Chlorosome envelope protein B poses the problem of covering a long, mostly hydrophobic helical surface in which polar side chains are scattered among aliphatic and aromatic ones. The binder here is a helical minibinder of 92 residues. All structures are computed, and the effect of each edit is inferred from prediction rather than measured.

Target sequence: MANETQNEAANAVNTLVESAGKLAQMQVEMVTGFIKTSTSAIEPLSKTSMSIAGNIVNTFNEALQNISAAVAQKK

Starting binder sequence: SSKAKADALKREFLDIQIKSLEKNAKIFDQIAKNSTDSDLKKELKKTLKEFKKAIKEIKKNKDTDPDKAIKALLEALLIQNRLMQILIEYLN

In silico complex, binder last:
């Protein structure tokens, strides 16, 4: 019974770590794409790309805040 | 012109990224200041100096050369990923 609660917390941290890694990769791929198309990249920037960029960075910040809390608890 | 519109959109994108990077830099800095683990503190402080310098480079170029600023943004994001990996390894 107690081990299931501890496993759920460890799984939550692992999920957070995995999600943060995926978000970091998405940020790099988005910027790399901009570099490859930068001279004519009006369409990627003019659609919903600003909203998507905002959502990615906000979600990354939330993941970092949760990781920060996890680091503080480990001390 | 099309280039002027593209540059304006690049600057808007860069503003979003800079705000996020600066917010995250504060979180990394707070973790380093509060940590009692000397190896974690050292690694974060060393890498955070690089991160803050990279953010400054983005801001320096954002208005005058947005393409250069976007390339500097890639560098800053890679450093942010190294900061994140330092924390992830500490949690493991």
């Amino acid at each position: 019974m107690a081990n299931e609660t501890q496993n759920e917390a460890a799984n939550a941290v692992n999920t957070l770590v995995e999600s943060a890694g995926k978000l970091a990769q998405m940020q790099v791929e988005m910027v790399t794409g901009f570099i490859k198309t930068s001279t004519s990249a009006i369409e990627p920037l003019s659609k919903t790309s600003m909203s998507i960029a905002g959502n990615i960075v906000n979600t990354f910040n939330e993941a970092l805040q949760n990781i920060s809390a996890a680091v503080a608890q480990k001390k | 012109s099309s280039k002027a519109k593209a540059d304006a959109l690049k600057r808007e994108f860069l503003d979003i990224q800079i705000k996020s990077l600066e917010k995250n830099a504060k979180i990394f800095d707070q973790i380093a200041k509060n940590s009692t683990d000397s190896d974690l503190k050292k690694e974060l402080k060393k890498t955070l100096k690089e991160f803050k310098k990279a953010i400054k480079e983005i801001k320096k170029n954002k208005d005058t050369d947005p393409d250069k600023a976007i390339k500097a943004l890639l560098e800053a994001l890679l450093i942010q990923n190294r900061l994140m990996q330092i924390l992830i390894e500490y949690l493991n």

At the outset, the binder's first helix follows the target from Ile42 to Ser68, with binder Phe13 also reaching target Met30, Val31 and Phe34. Its third helix meets two stretches of the target, Val17 to Ile35 and Phe60 to Lys74. All edits are to the binder.

The first step changes leucine 9 to isoleucine and leucine 77 to valine, and is predicted to improve binding. In the first helix, Ile9 keeps target Ile42 and Ser46 but trades Leu45 and Met50 for Glu43. In the third, the shorter Val77 keeps target Gln27 and loses Val31. Binder Lys10 now reaches target Ile42, binder Ile16 meets target Ala53, and binder Gln17 hydrogen-bonds to target Gln27. The β-branched pair may seat the helices better, and both edits are carried forward.

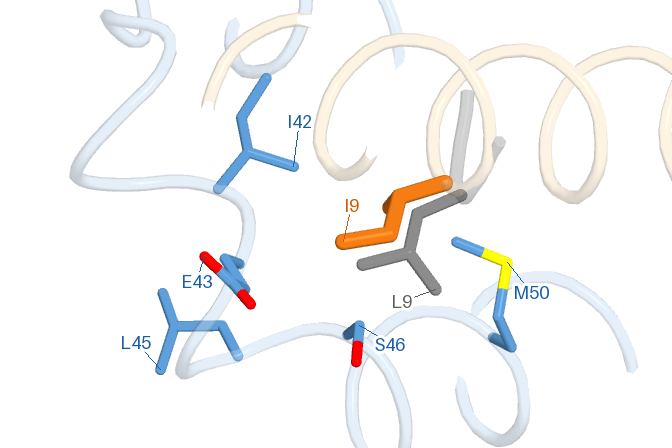
Leucine 9 (gray) to isoleucine (orange), with target Ile42, Glu43, Leu45, Ser46 and Met50 in blue. The close-ups each come from a single predicted structure, whose polar contacts are dashed; the discussion ignores those that don't recur across predictions.

Changing isoleucine 27 to valine and lysine 71 to isoleucine is predicted to impair binding relative to the best design so far. Val27 still touches target Leu64, but Ile71, in the third helix, loses the lysine's contact with target Ile35, perhaps for lack of reach. Neither edit is kept.

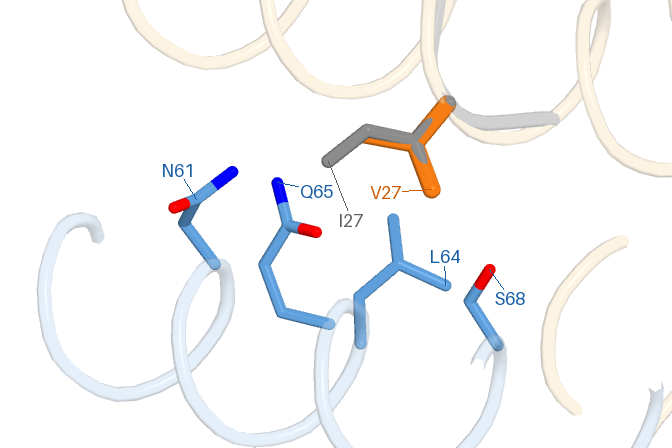
Isoleucine 27 to valine, near target Asn61, Leu64, Gln65 and Ser68.

The third step combines isoleucine 9 to leucine, glutamate 12 to arginine and asparagine 24 to aspartate, and is predicted to impair binding greatly. Leu9 leaves the patch around target Ile42 for Met50. Arg12 stays against target Met50, and Asp24 keeps the hydrogen bond to target Asn61, but binder Gln17 and Lys23 lose their hydrogen bonds. Altered packing or altered charge could be responsible, and all three edits are dropped.

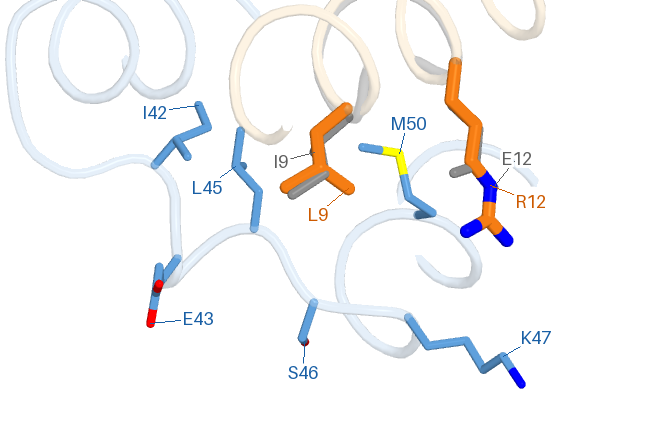
Isoleucine 9 to leucine and glutamate 12 to arginine, with target Ile42, Ser46 and Met50.

Together, glutamate 12 to isoleucine, lysine 23 to methionine and isoleucine 27 to alanine are predicted to impair binding severely, and are discarded. These first-helix positions still touch target Met50, Asn61 and Leu64, respectively. However, methionine cannot replace the lysine's hydrogen bond to Asn61, and alanine offers Leu64 much less surface. The share of each edit is unresolved.

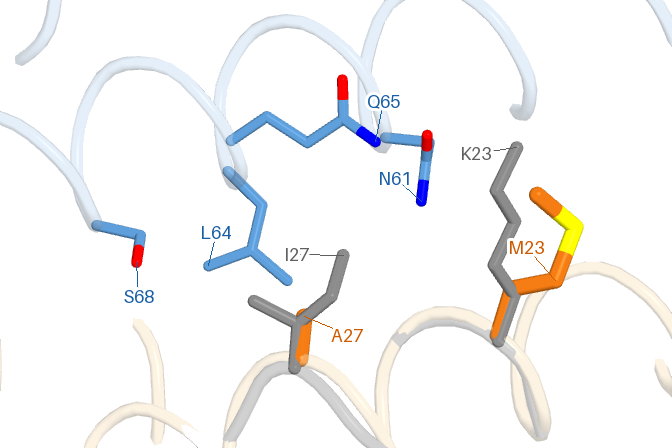
Isoleucine 27 to alanine and lysine 23 to methionine, beside target Asn61 and Leu64.

The fifth step, isoleucine 9 to methionine alone, is predicted to impair binding. Met9 lies against target Leu45 and Met50 instead of Ile42, Glu43 and Ser46. A salt bridge from binder Lys5 to target Glu43 disappears, as do the contacts that binder Lys10 and Ile16 gained earlier. The stiffer isoleucine seems to position this end of the helix better, and it stays.

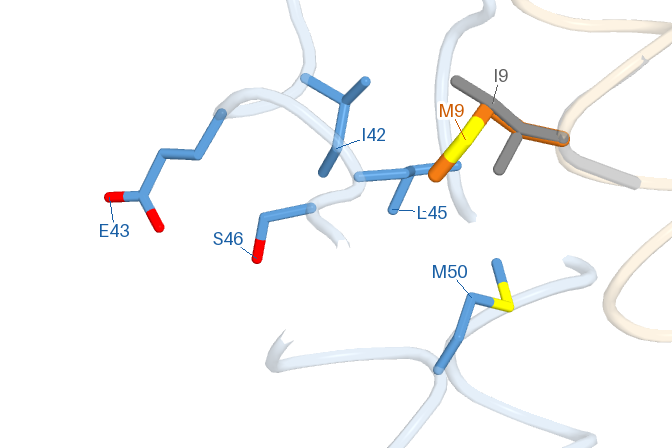
Isoleucine 9 to methionine, among target Ile42, Glu43, Leu45 and Met50.

Editing isoleucine 9 to arginine and phenylalanine 13 to leucine is predicted to impair binding sharply. Arg9 gives up target Ile42 and Glu43 and only grazes the stretch from Leu45 to Met50. Leu13 keeps target Phe34 and Met50 and adds Leu45, but loses Met30, Val31 and Ala53. A charge at one hydrophobic position and a smaller side chain at the other plausibly loosen the packing. Both edits are rejected.

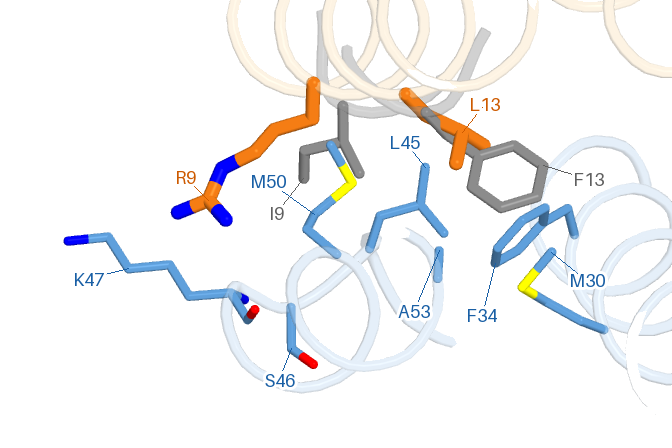
Phenylalanine 13 to leucine and isoleucine 9 to arginine, with target Met30, Phe34, Leu45 and Met50.

Changing lysine 23 to serine leaves predicted binding about the same. Serine gives up the lysine's packing against target Asn61 but still hydrogen-bonds to it, which suggests that a long side chain is dispensable here. The best design so far retains lysine.

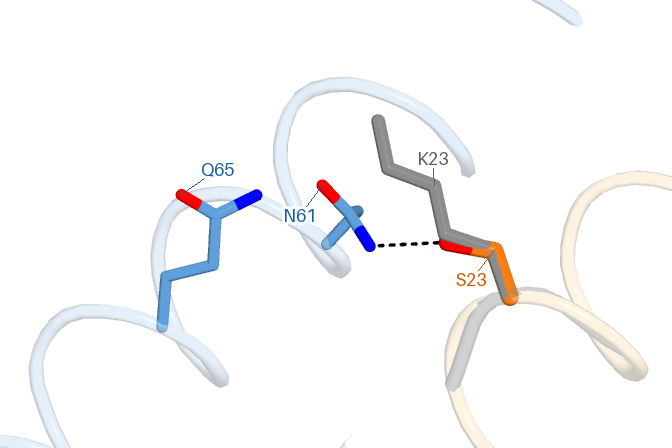
Lysine 23 to serine, facing target Asn61 and Gln65.

The eighth step pairs lysine 10 to valine with asparagine 81 to methionine, and is predicted to impair binding greatly. Beforehand, Lys10 touches target Ile42 and Asn81, in the third helix, touches target Ala24. The variant cannot be placed reliably on the target, so no new contacts explain the result, and it is set aside.

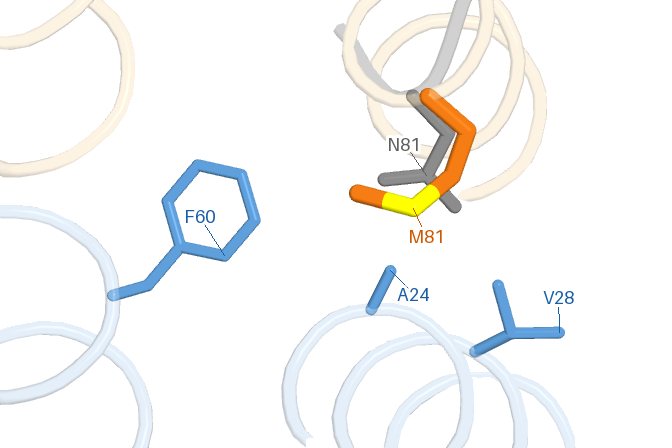
Asparagine 81 to methionine, with the variant laid onto the earlier pose near target Ala24, Val28 and Phe60.

Near the end of the third helix, leucine 91 to methionine is predicted to impair binding. Both side chains meet target Val13, Ala70 and Val71, but nearby binder Leu87 loses its contact with Val71. Branched leucine may support this cluster better than flexible methionine, and it is retained.

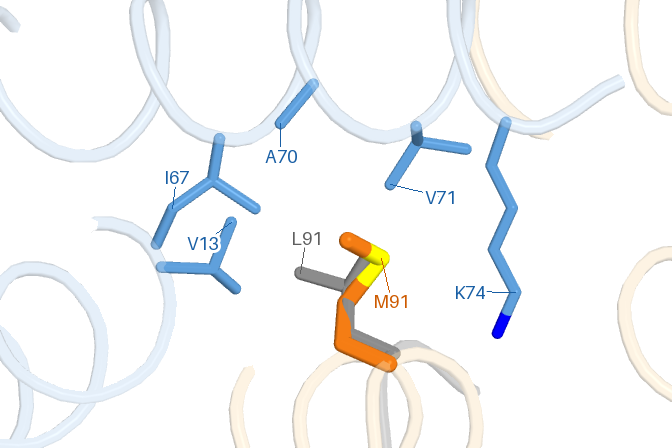
Leucine 91 to methionine, amid target Val13, Ile67, Ala70 and Val71.

The tenth step, isoleucine 27 to valine alone, leaves predicted binding essentially unchanged and is not adopted. Contact with target Leu64 persists, and binder Leu74 gains target Thr32. Since valine is tolerated, the loss in the second step most likely comes from replacing binder Lys71.

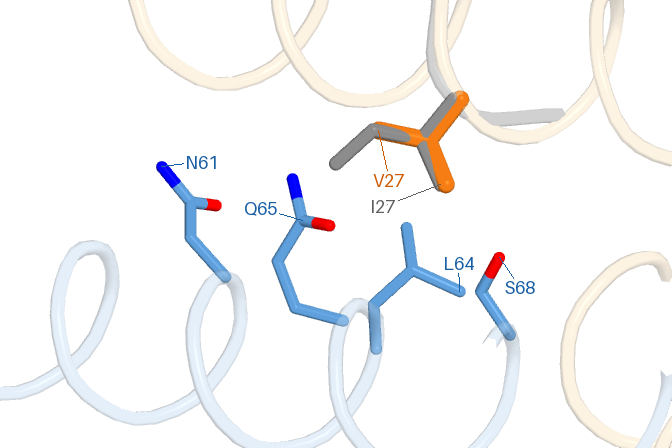
Isoleucine 27 to valine, with target Leu64 and neighboring Asn61, Gln65 and Ser68.

Changing lysine 10 to asparagine and methionine 84 to isoleucine is predicted to impair binding severely. Asn10 leaves target Ile42 for Phe34 and a hydrogen bond to Ser38, while binder Lys5, Ala6 and Ile9 each lose a contact. In the third helix, Ile84 keeps target Ala20 and Phe60 and adds Gly21, but no longer reaches Leu64 or Ile67. Methionine's length may help it span these two target segments, although either edit could cause the loss. Neither is kept.

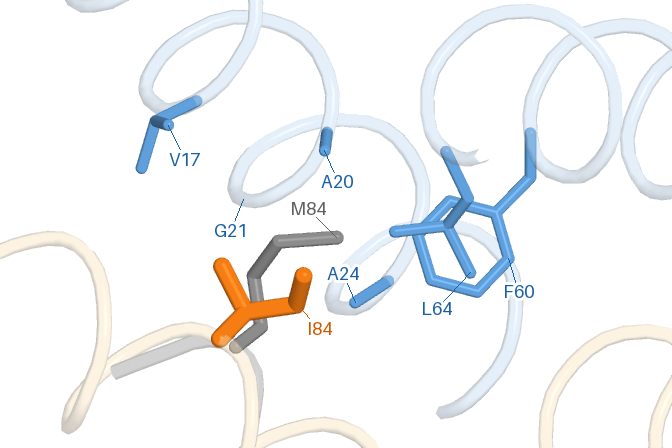
Methionine 84 to isoleucine, with the old binder laid onto the new pose near target Ala20, Gly21, Phe60 and Leu64.

The twelfth step changes phenylalanine 13 to aspartate, phenylalanine 28 to tyrosine and isoleucine 31 to leucine, and is predicted to impair binding greatly. Of the ring's hydrophobic partners, Asp13 retains only target Met50. Tyr28 still meets target Leu64, Leu31 merely brushes target Ser68 and its neighbors, and the whole binder shifts. The cost of burying a carboxylate is a likely contributor, though it is not isolated. The edits are dropped.

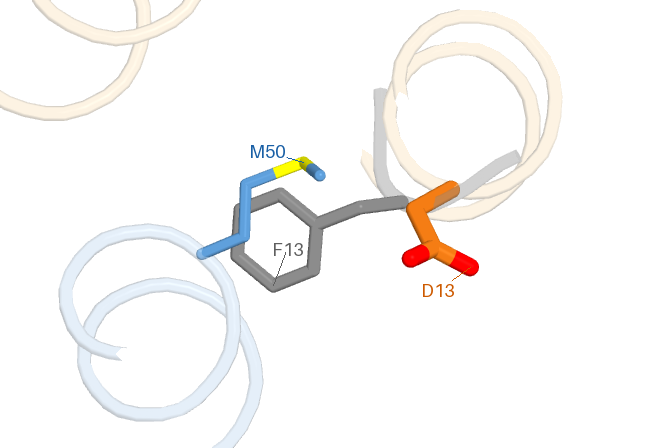
Phenylalanine 13 to aspartate beside target Met50, with the old binder laid onto the new pose.

With isoleucine 9 to leucine and glutamine 17 to tyrosine, predicted binding holds about level. Leu9 moves from the patch around target Ile42 to Leu45 and Met50. Tyr17, midway along the first helix, preserves the hydrogen bond to target Gln27 and adds packing against Gln27, Met30, Val31 and Val57. A gain from the ring may offset a loss at position 9. The best design so far is unchanged.

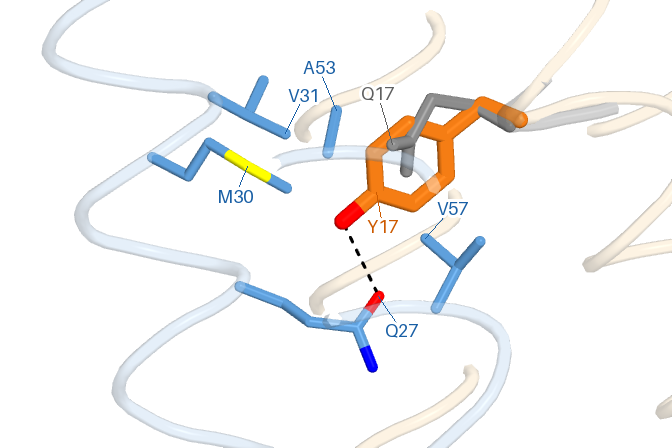
Glutamine 17 to tyrosine, among target Gln27, Met30, Val31 and Val57.

Leucine 78 to glutamine, in the third helix, is predicted to have little effect on binding. The leucine only skims target Val28 and the glutamine makes no lasting contact, as would fit a position at the rim of the interface. Leucine stays.

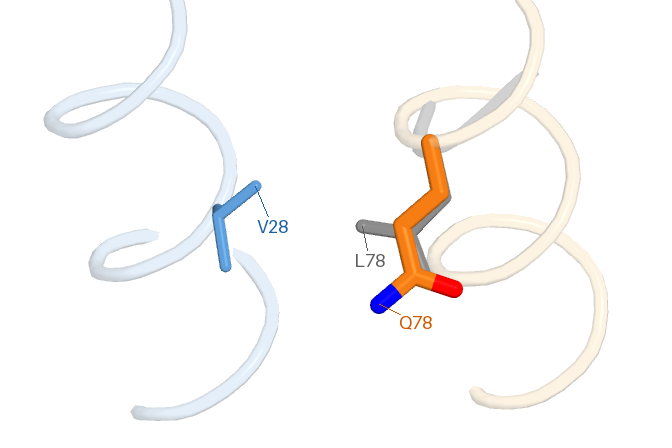
Leucine 78 to glutamine, near target Val28.

The fifteenth step combines lysine 10 to arginine, isoleucine 31 to threonine and asparagine 81 to glutamate, and is predicted to improve binding. Arg10 keeps target Ile42, adds Phe34 and hydrogen-bonds to Thr39. Where isoleucine simply rested against target Ser68, Thr31 hydrogen-bonds to it and also touches Val71. Glu81 extends from target Ala24 to Val28. Each new side chain offers carbon for packing along with a polar group, which may suit these mixed surfaces. None can be credited alone, and all three are carried forward.

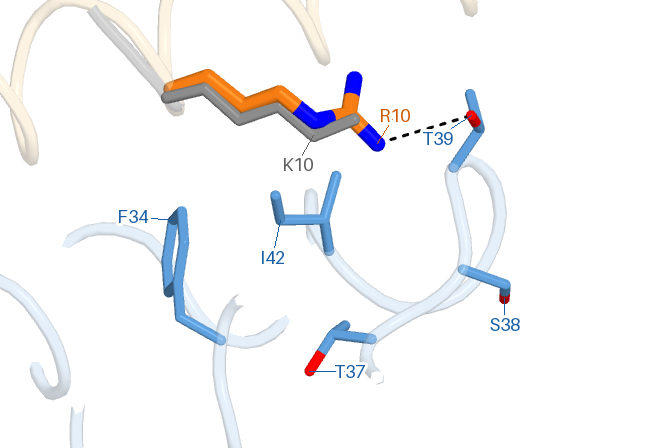
Lysine 10 to arginine, with target Phe34, Thr39 and Ile42.

Changing isoleucine 9 to aspartate, phenylalanine 13 to alanine and leucine 87 to isoleucine is predicted to impair binding severely. In the best design so far, these positions cover target Ile42, the cluster around Phe34, and Ile67 with Val71, respectively. The variant has no dependable modelled placement, so lost hydrophobic packing is only a plausible explanation. It is discarded.

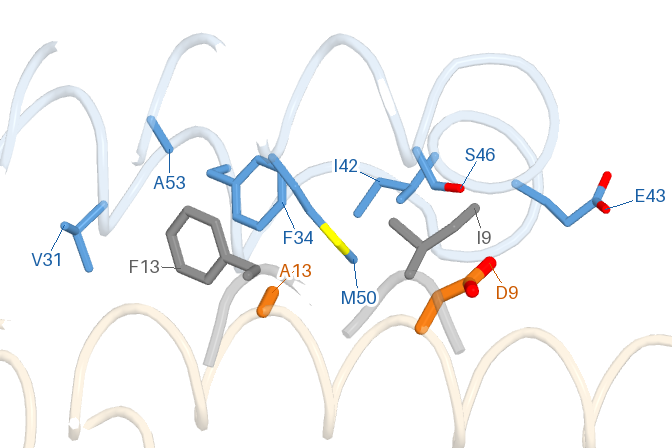
Phenylalanine 13 to alanine and isoleucine 9 to aspartate, with target Val31, Phe34, Ile42 and Met50.

The seventeenth step, glutamine 17 to phenylalanine, is predicted to improve binding and is kept. The hydrogen bond to target Gln27 gives way to ring packing against Gln27, Met30, Val31 and Val57, although binder Phe13 loses target Ala53. Filling this largely nonpolar space appears to be worth more than the hydrogen bond, consistent with the suspected benefit of tyrosine here.

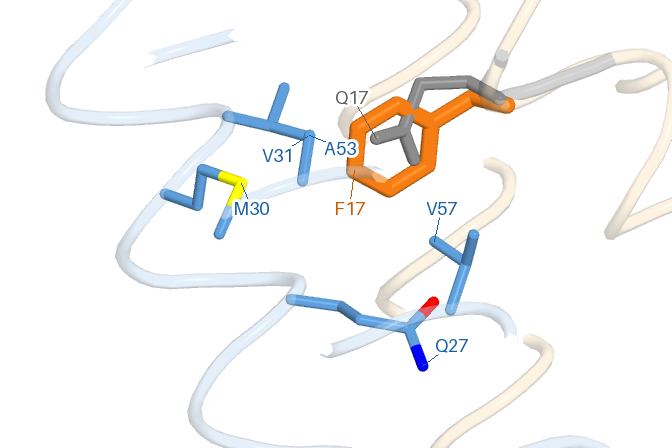
Glutamine 17 to phenylalanine, among target Gln27, Met30, Val31, Ala53 and Val57.

This design is the best overall, differing from the start by Ile9, Arg10, Phe17, Thr31, Val77 and Glu81. Its interface is modelled with confidence, and its predicted binding is far better than that of the starting design.

Final binder sequence: SSKAKADAIRREFLDIFIKSLEKNAKIFDQTAKNSTDSDLKKELKKTLKEFKKAIKEIKKNKDTDPDKAIKALLEAVLIQERLMQILIEYLN

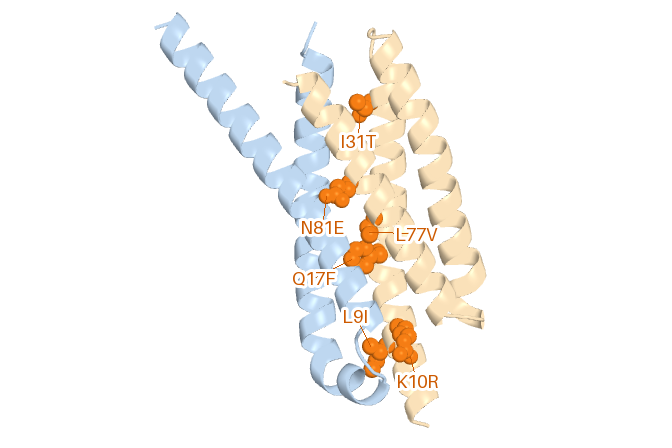
The final complex, with the target pale blue, the binder pale orange and the side chains that differ from the start as orange spheres.

The predictions favor a binder whose first helix presents β-branched isoleucine at position 9 to target Ile42, and aromatic rings at 13 and 17 to the surface formed by target Met30, Val31, Phe34, Met50 and Val57. On the third helix, the favored design keeps long Met84 against target Phe60 and Leu64, branched Leu91 against target Val71, and lysine at 71. Polar groups fit where they find partners, as binder Asn24 does with target Asn61 and binder Thr31 with target Ser68, though the benefit of binder Arg10, Thr31 and Glu81 is seen only as a set. Binder positions 23, 27 and 78 tolerate serine, valine and glutamine, respectively. The predictions disfavor methionine at 9 or 91 and isoleucine at 71 and, on evidence from combined edits only, a charge at 9 or a smaller or charged side chain at 13.